Engineer: The target is a DUF1330 domain-containing protein from Pseudomonadota, and the binder is an antibody Fv that covers a mostly helical surface of it, with a few loop and strand residues at the edge. These are the sequences.
Target: MAILNFAFTEVENSEKMQQYIDSAAPLMEKFGVEVIVRGKYLKSPLGESKNTHISGVFRFPDIETAERFYNCEEYTSLIPLRDQVGKMIFDFYEES
Starting binder, HC and LC: VH: DVQLQESGPGLVKPSQSLSLTCSVTGYSISRSGLWNWIRQFPGNKLEWMGYIDSNGQTLYNPSLKNRVSITRDTSKNQFFLKLNSVTAEDTARYYCTRMTISISYWGQGTLVTVSA VL: DIVMTQSQKFMSTSVGDRVSITCKASQNIENFVAWYQQKPGQSPKLLIYSATKRHTGVPDRFTGSGSGTDFTLTINNMKSEDLADYFCQQLYSSLTTFGAGTKLELK

Predicted structure:
């Protein structure tokens, strides 16, 4: 069962965001991750307004691969860079 | 299914450049993936030469000492190998591939001979 | 560079045998190992990924084992169509590397 990773990023440092994207992208491709969509927050027509952020949806082939990706040494070595980008929230959803 | 096919000249003279094309069907090279060139020498040794990713970024094997470049044409769904200043040691079967930790798609390979 | 060592270049075997092909990594690579089969005139075909998982359509007689630095491909009940070259590959680093290969031959 495929896993959708919804990512939300309030970018505080755009240079670090670009560095993180450049470093993570080939690793995502190695794990068979597909970029489904990216977007920039515009407004909330229902619910509470949110801070400006960017979003993305990434498909992993299964939960085992998704967990392996975020726990492998190649990814965990990027965490200091990721933490310099800004506030990030990653959520996993089962693709129905 | 993803299918890859190599094409290009089978004979190249020493000191010239080797140029190959990988034609991809069934999946867009700009959608996702690491799109690799791998060669196999006489005696069966396999050597990864480099990749181009879905964003057009490249990574090369340092052992090739900057002789290699990989480019693409997304409108034709093709990516290319250029290897400069070839010698007889570059004689090999050249493969284009797409790889993940669980998927490995290879073309049929094309033999390139470097000879005077 | 991560070196993948297949210490046996050739292995003699007979139909029906259990054959074990080894591969040793120069550093801990977790389970980021693939095994390939290559027959003459063909491209390598994926047999095993993540050290132990069979690729779709690979017969149950092929099993992979190991983690860290020592990895084994085992063929139970060897068949004549299994005579081929076998390669290990590490995908731990972006600079992927292959073992030199092991050729299975009839005794």
């Amino acid at each position: 069962m495929a896993i959708l990773n919804f990512a939300f990023t309030e970018v505080e440092n755009s240079e670090k965001m670009q560095q993180y994207i450049d470093s993570a992208a080939p690793l995502m491709e190695k794990f068979g991750v597909e970029v489904i969509v990216r977007g920039k927050y515009l407004k909330s027509p229902l619910g509470e307004s949110k801070n400006t952020h960017i979003s993305g949806v990434f498909r992993f082939p299964d939960i085992e691969t998704a967990e392996r990706f975020y726990n492998c040494e190649e990814y965990t070595s990027l965490i200091p860079l990721r933490d310099q980008v800004g506030k990030m929230i990653f959520d996993f959803y089962e693709e129905s | 299914d993803v299918q890859l096919q190599e094409s290009g000249p089978g004979l190249v003279k020493p000191s010239q450049s080797l140029s190959l094309t990988c034609s991809v069907t069934g999946y867009s090279i700009s959608r996702s993936g690491l799109w690799n060139w791998i060669r196999q020498f006489p005696g069966n040794k396999l050597e990864w030469m480099g990749y181009i990713d879905s964003n057009g970024q490249t990574l090369y094997n340092p052992s090739l000492k900057n002789r290699v470049s990989i480019t693409r044409d997304t409108s034709k769904n093709q990516f290319f190998l250029k290897l400069n200043s070839v010698t007889a040691e570059d004689t090999a079967r050249y493969y284009c591939t797409r790889m993940t930790i669980s998927i490995s798609y290879w073309g049929q390979g094309t033999l390139v001979t470097v000879s005077a | 560079d991560i070196v993948m060592t297949q210490s046996q270049k050739f292995m003699s075997t007979s139909v029906g045998d259990r054959v074990s092909i080894t591969c040793k990594a120069s550093q801990n690579i977790e389970n980021f190992v693939a095994w390939y089969q290559q027959k003459p005139g063909q491209s390598p075909k994926l047999l095993i990924y993540s050290a132990t998982k069979r690729h779709t359509g690979v017969p149950d007689r092929f099993t992979g084992s190991g983690s860290g630095t020592d990895f084994t491909l085992t063929i139970n009940n060897m068949k004549s169509e299994d005579l081929a070259d076998y390669f290990c590959q590490q995908l731990y680093s972006s600079l992927t590397t292959f073992g030199a290969g092991t050729k299975l031959e009839l005794k």
What does that surface look like?

Analyst: Residues are numbered sequentially along each chain. One target helix, up to Phe31, offers Ala25, Pro26, Glu29 and Lys30. Beside it lie Gly32, Val33 and Glu34, then Glu64 and Arg68 on another helix, with Cys72, Glu73 and Glu74 beyond. So there is a small greasy patch around Phe31, ringed by charges, many of them negative. HC mostly covers the first helix and the residues after it, while LC reaches Glu64, Arg68 and Glu73. The structures and the outcomes alike are computed: each result is a forecast of how binding shifts, and no binding has been measured.

Engineer: The first step makes two changes, I101V in CDR-H3 of HC and N31D in CDR-L1 of LC. How does the pair fare?

Analyst: It is predicted to strengthen binding, and it becomes the baseline. HC Ile101 packs on target Lys30, Phe31 and Arg68, and its backbone hydrogen-bonds to the backbone of Lys30. Val101 keeps all of that except the Arg68 packing. LC Asn31 has a hydrogen bond to Arg68, which Asp31 replaces with a salt bridge. That opposite charge plausibly helps, but the two changes are not tested apart.

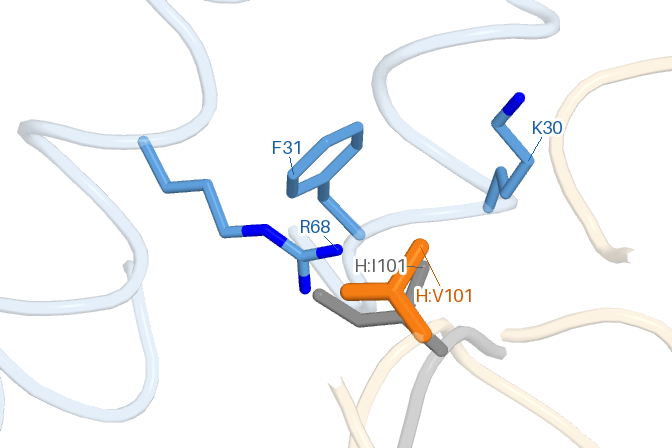
HC I101V in close-up, with the old side chain in gray, the new one in orange and target residues Lys30, Phe31 and Arg68 in blue. Each close-up shows one of several predicted models, with close polar atoms joined by dashes; the description keeps to bonds found in a majority of the models.

Engineer: Next is S54K, in CDR-H2 of HC. What does a lysine do there?

Analyst: It is predicted to weaken binding, so the baseline stays. Ser54 hydrogen-bonds to target Glu29. Lys54 packs on Glu29 and forms a salt bridge with it, yet nearby HC Asn55 loses its own hydrogen bond to Glu29 and HC Ser32 loses its packing on Glu34. Perhaps the bulkier side chain disturbs its neighbors; the new salt bridge evidently doesn't make up for the cost.

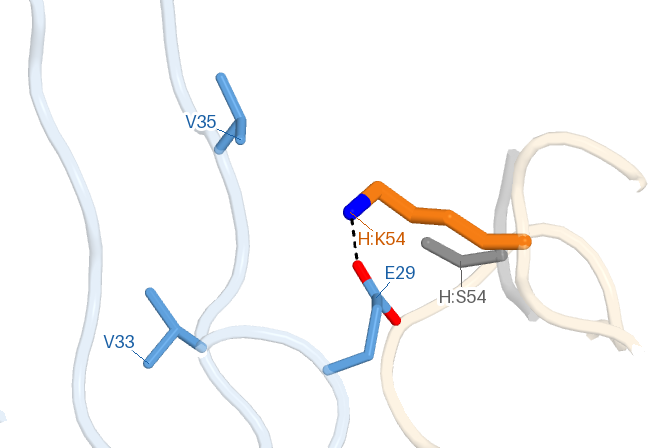
HC S54K in close-up, with target residues Glu29, Val33 and Val35.

Engineer: The following step returns to CDR-H3 with V101D in HC. Does an acid work at that position?

Analyst: The calculation strongly disfavors it, and the baseline is unchanged. Asp101 keeps the backbone pairing with target Lys30 and the packing on Phe31, and gains a salt bridge with Arg68. It loses Val101's packing on Lys30. A likely reason is that a charged group sits poorly where a greasy side chain was packed.

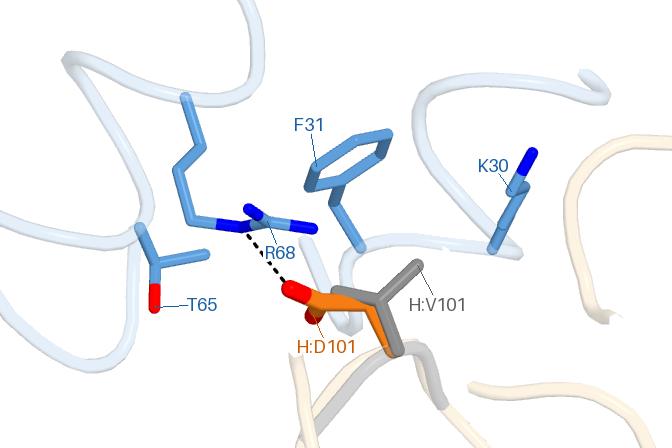
HC V101D in close-up, with target residues Lys30, Phe31, Thr65 and Arg68.

Engineer: What about N55R, in CDR-H2 of HC?

Analyst: This one is predicted to bind more tightly and is carried forward as the new baseline. Asn55 hydrogen-bonds to target Glu29; Arg55 gives that up and packs on Ala25 instead. The longer side chain may simply cover more of the helix, though one contact traded for another is only a partial explanation.

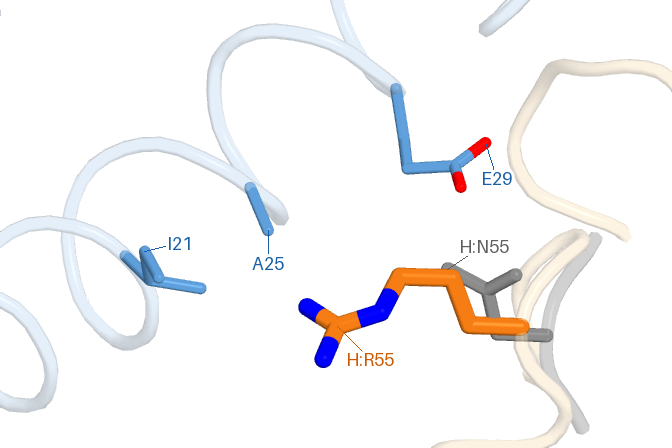
HC N55R in close-up, with target residues Ile21, Ala25 and Glu29.

Engineer: Then V101T in HC. Is threonine any different from valine here?

Analyst: Hardly: predicted binding is about the same, so the baseline holds. Thr101 keeps the backbone pairing with target Lys30 and the packing on Lys30 and Phe31. The two side chains are close in size, which probably explains the tie.

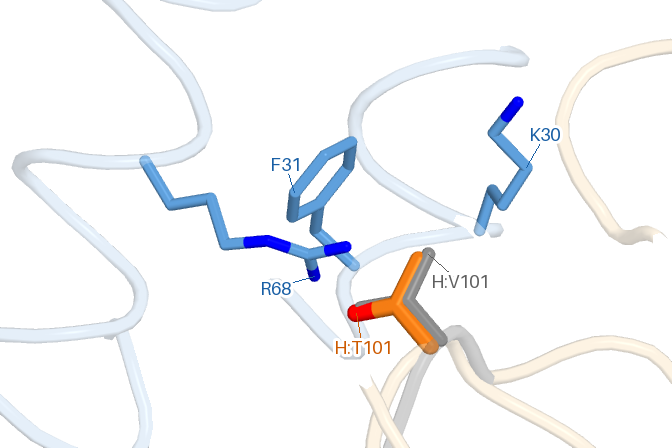
HC V101T in close-up, with target residues Lys30, Phe31 and Arg68.

Engineer: Now LC, with F32L in CDR-L1. Can leucine stand in for phenylalanine?

Analyst: Not according to the calculation, which disfavors the change; the baseline remains. Phe32 packs on target Phe31, Arg68 and Cys72, whereas Leu32 has only a marginal contact with Arg68. HC picks up a few contacts elsewhere, including a hydrogen bond from Ser32 to the backbone of Val33, but they don't compensate. The smaller, non-aromatic side chain probably fills the site less well.

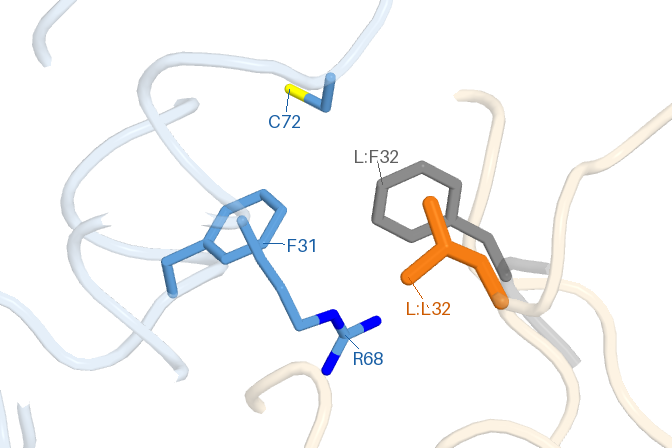
LC F32L in close-up, with target residues Phe31, Arg68 and Cys72.

Engineer: R55P revisits CDR-H2 of HC. What happens with proline?

Analyst: Binding is predicted to weaken, and Arg55 stays in the baseline. Pro55 packs on target Glu29 rather than Ala25, while neighboring HC Ser54 gains a backbone hydrogen bond to Glu29. Proline is shorter and uncharged, so it likely can't replace the reach of arginine.

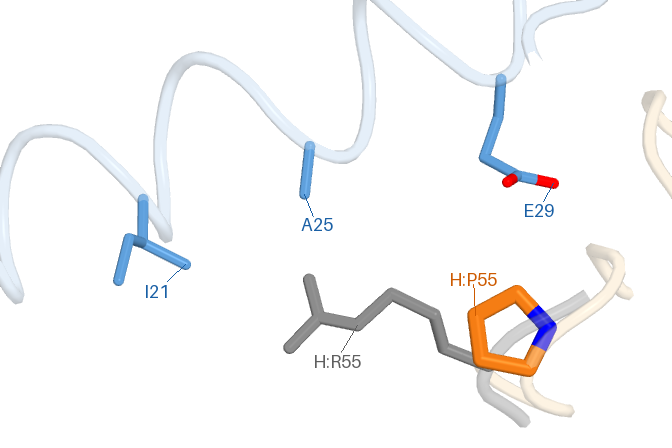
HC R55P in close-up, with target residues Ile21, Ala25 and Glu29.

Engineer: And L91I, in CDR-L3 of LC?

Analyst: No real difference is predicted, and the baseline is kept. Position 91 contacts the target through its backbone, which hydrogen-bonds to Lys30 with either residue. Since the side chain makes no listed contact, swapping one greasy residue for another of the same size plausibly matters little.

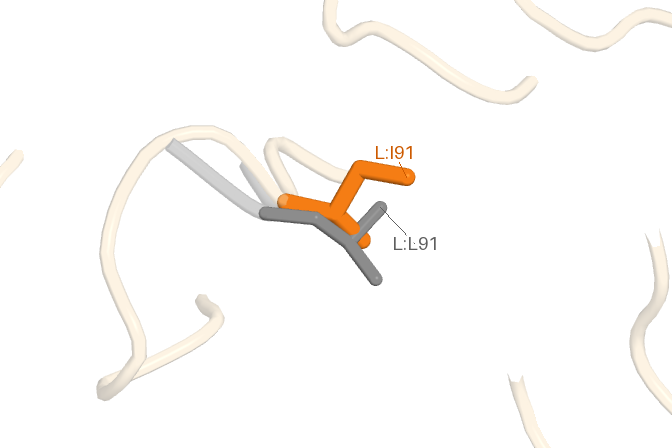
LC L91I in close-up, with no target residue close enough to be drawn.

Engineer: The next step pairs two LC changes, F32I in CDR-L1 and Y92F in CDR-L3. What is the verdict?

Analyst: The pair is predicted to bind far more weakly, so neither is kept. Ile32 retains only a marginal contact with target Arg68, in place of Phe32's packing on Phe31, Arg68 and Cys72. Phe92 keeps the backbone hydrogen bond to Lys30 but loses the side-chain one to Glu73, as it has no hydroxyl. F32L already points to a cost at position 32; how much Y92F adds can't be told.

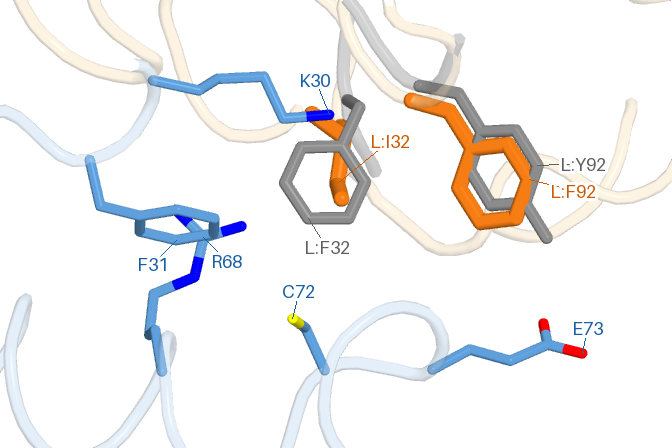
LC F32I and Y92F in close-up, with target residues Lys30, Phe31, Arg68, Cys72 and Glu73.

Engineer: HC position 101 comes up again, this time as V101Y. Does a large aromatic help?

Analyst: Quite the opposite: it is predicted to weaken binding greatly, and Val101 stays in the baseline. On paper Tyr101 loses nothing, keeping its contacts with target Lys30 and Phe31 and adding a hydrogen bond to Lys30. The contacts therefore don't show the penalty. Tyrosine's bulk in a place that suits valine is the likeliest reason.

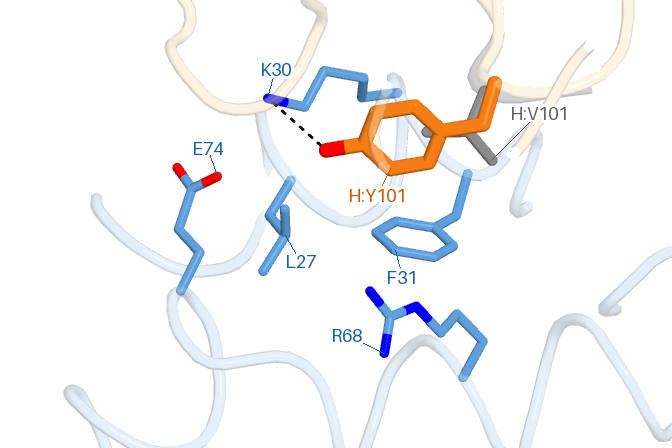
HC V101Y in close-up, with target residues Leu27, Lys30, Phe31, Arg68 and Glu74.

Engineer: Its neighbor in CDR-H3 is next, T100N in HC. How does that go?

Analyst: It is disfavored by the calculation, and the baseline doesn't move. Thr100 packs on target Phe31 and Gly32; Asn100 packs on Lys30 and Gly32. Other contacts shift both ways: HC Ser32 gains a hydrogen bond to the backbone of Val33, while HC Arg31 loses its packing on Glu34. Asparagine is more polar, which may suit the spot beside Phe31 less well.

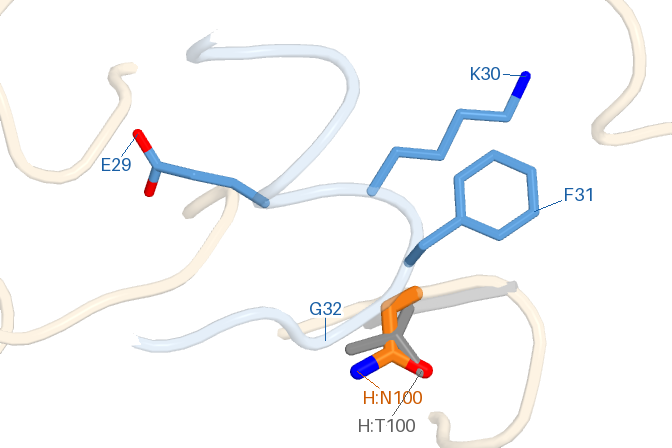
HC T100N in close-up, with target residues Glu29, Lys30, Phe31 and Gly32.

Engineer: Another pair follows, L34Q in CDR-H1 of HC with Y92W in CDR-L3 of LC. What is the result?

Analyst: Together they are predicted to bind more weakly, and the baseline stands. HC Gln34 still packs on target Glu29 and Lys30, as Leu34 does. LC Trp92 keeps the backbone hydrogen bond to Lys30 and packs on Glu73, but the side-chain hydrogen bond to Glu73 is gone. That loss may contribute, though the pair doesn't show which change costs more.

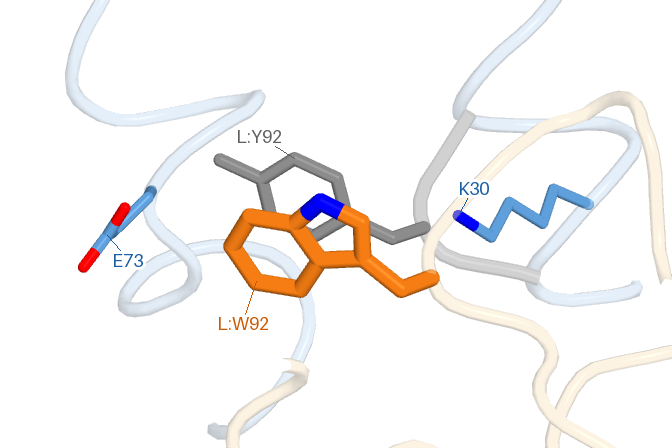
LC Y92W in close-up, with target residues Lys30 and Glu73.

Engineer: What does G33A do, in CDR-H1 of HC?

Analyst: Very little: predicted binding is about level with the baseline, which is retained. Ala33 keeps the backbone hydrogen bond to target Glu29. One extra methyl group seems to be tolerated, and the small contact changes around it bring no predicted gain.

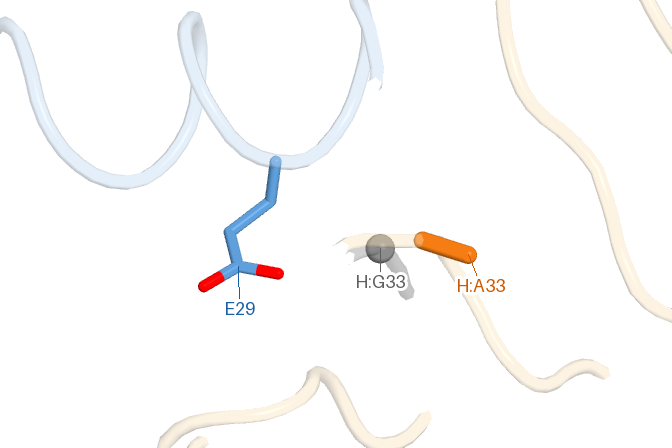
HC G33A in close-up, with target residue Glu29.

Engineer: D53S goes into CDR-H2 of HC. What is the effect of removing that acid?

Analyst: It is predicted to strengthen binding, and Ser53 joins the baseline. Asp53 packs on target Glu29, but the two carry like charges. Ser53 makes only slight contact there. Relief of that repulsion is the probable reason. HC Ser32 and Ser54 also gain hydrogen bonds, to the backbone of Val33 and to Glu29, while HC Thr100 loses its packing on Phe31.

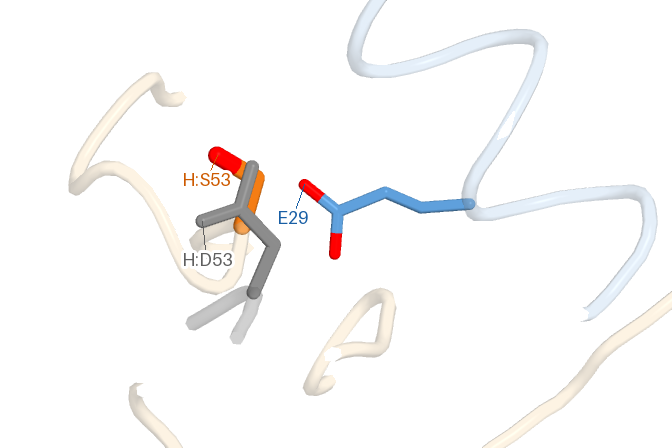
HC D53S in close-up, with target residue Glu29.

Engineer: Two more changes arrive together, S32F in CDR-H1 of HC and Y92K in CDR-L3 of LC. Do they pay off?

Analyst: No, the calculation disfavors them heavily, and the baseline is untouched. HC Phe32 packs on target Gly32, Val33 and Glu34 but loses serine's hydrogen bond to the backbone of Val33. LC Lys92 swaps tyrosine's hydrogen bond to Glu73 for a salt bridge. New packing and a new charge pair thus don't rescue the design, and the contacts don't say which change does the harm.

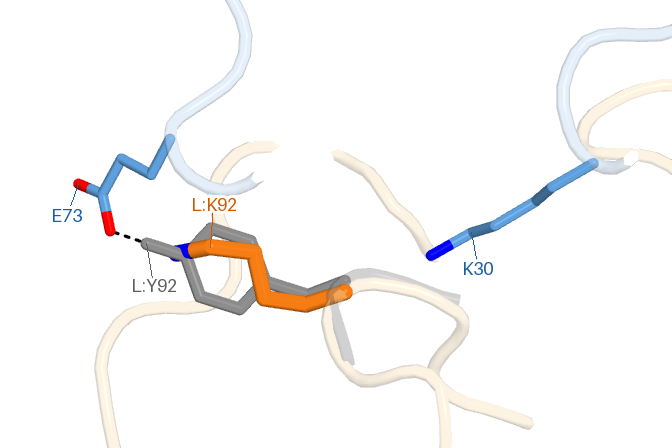
LC Y92K in close-up, with target residues Lys30 and Glu73.

Engineer: And S32P alone, at that same HC position?

Analyst: Predicted binding weakens, so Ser32 stays. Pro32 packs on target Val33 and Glu34, but its side chain can't form serine's hydrogen bond to the backbone of Val33, a likely part of the cost. HC Arg31 also loses its packing on Glu34.

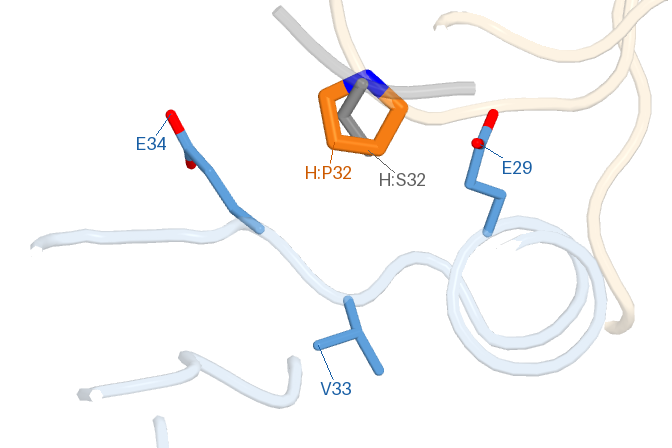
HC S32P in close-up, with target residues Glu29, Val33 and Glu34.

Engineer: Then G33D in CDR-H1 and Y51F in CDR-H2, both in HC. How do they do?

Analyst: They are predicted to bind much more weakly, and the baseline is not replaced. Asp33 loses glycine's backbone hydrogen bond to target Glu29 and makes only slight contact with Glu29 and Gly32. Tyr51 has just a marginal contact with Pro26, which Phe51 loses. Elsewhere, HC Gln57 loses its hydrogen bond to the backbone of Asp22. An acid placed near Glu29 probably hurts, but the two changes aren't separated.

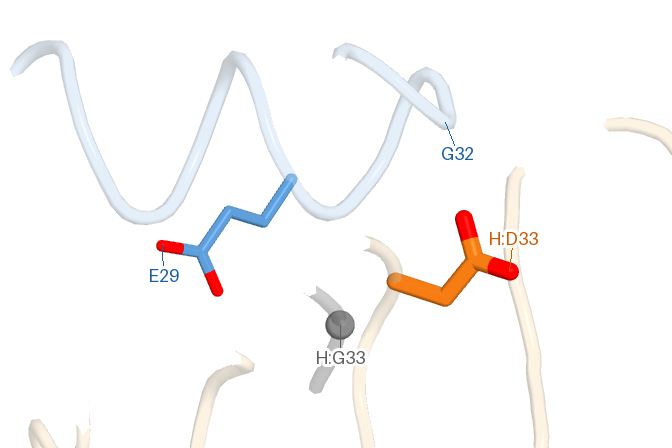
HC G33D in close-up, with target residues Glu29 and Gly32.

Engineer: Which design is the best overall, then?

Analyst: The one from the D53S step. It carries D53S/N55R/I101V in HC and N31D in LC, and is predicted to bind far more tightly than the start.
Final binder, HC and LC: VH: DVQLQESGPGLVKPSQSLSLTCSVTGYSISRSGLWNWIRQFPGNKLEWMGYISSRGQTLYNPSLKNRVSITRDTSKNQFFLKLNSVTAEDTARYYCTRMTVSISYWGQGTLVTVSA VL: DIVMTQSQKFMSTSVGDRVSITCKASQNIEDFVAWYQQKPGQSPKLLIYSATKRHTGVPDRFTGSGSGTDFTLTINNMKSEDLADYFCQQLYSSLTTFGAGTKLELK

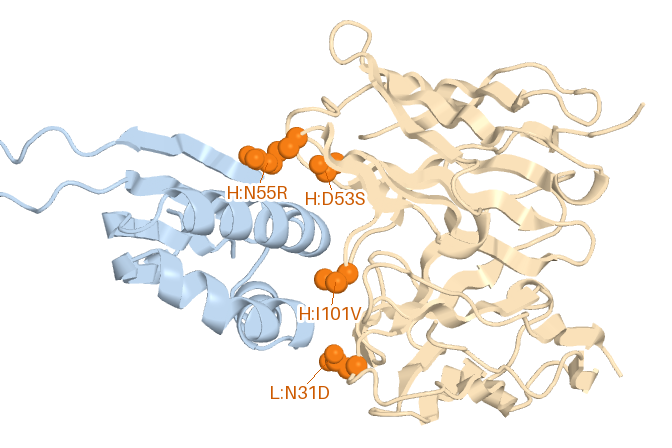
The whole final complex, with the target in pale blue, the binder in pale orange and the side chains that differ from the start as orange spheres.

Engineer: What does this target want from a binder?

Analyst: The predictions favor a compact side chain at HC 101, over target Lys30 and Phe31: valine or threonine serves, while aspartate and tyrosine cost a lot. At LC 32 they favor phenylalanine, packed on Phe31, Arg68 and Cys72; leucine is worse, and isoleucine fails in a pair.

Around Glu29, they favor shedding negative charge, as at HC 53, but not adding a lysine at HC 54. Position 33 of HC tolerates alanine, while aspartate looks poor, with the doubt that Y51F came with it. Arginine suits HC 55 better than asparagine or proline.

Serine is favored at HC 32, where its side chain can reach the backbone of Val33, and threonine over asparagine at HC 100. Tyrosine at LC 92 looks worth keeping for Glu73, though every replacement there was tested alongside another change. Aspartate at LC 31 pairs well with Arg68, again with shared credit. The broad caution is that an added salt bridge or hydrogen bond isn't enough if it brings the wrong size or charge into a fitted spot.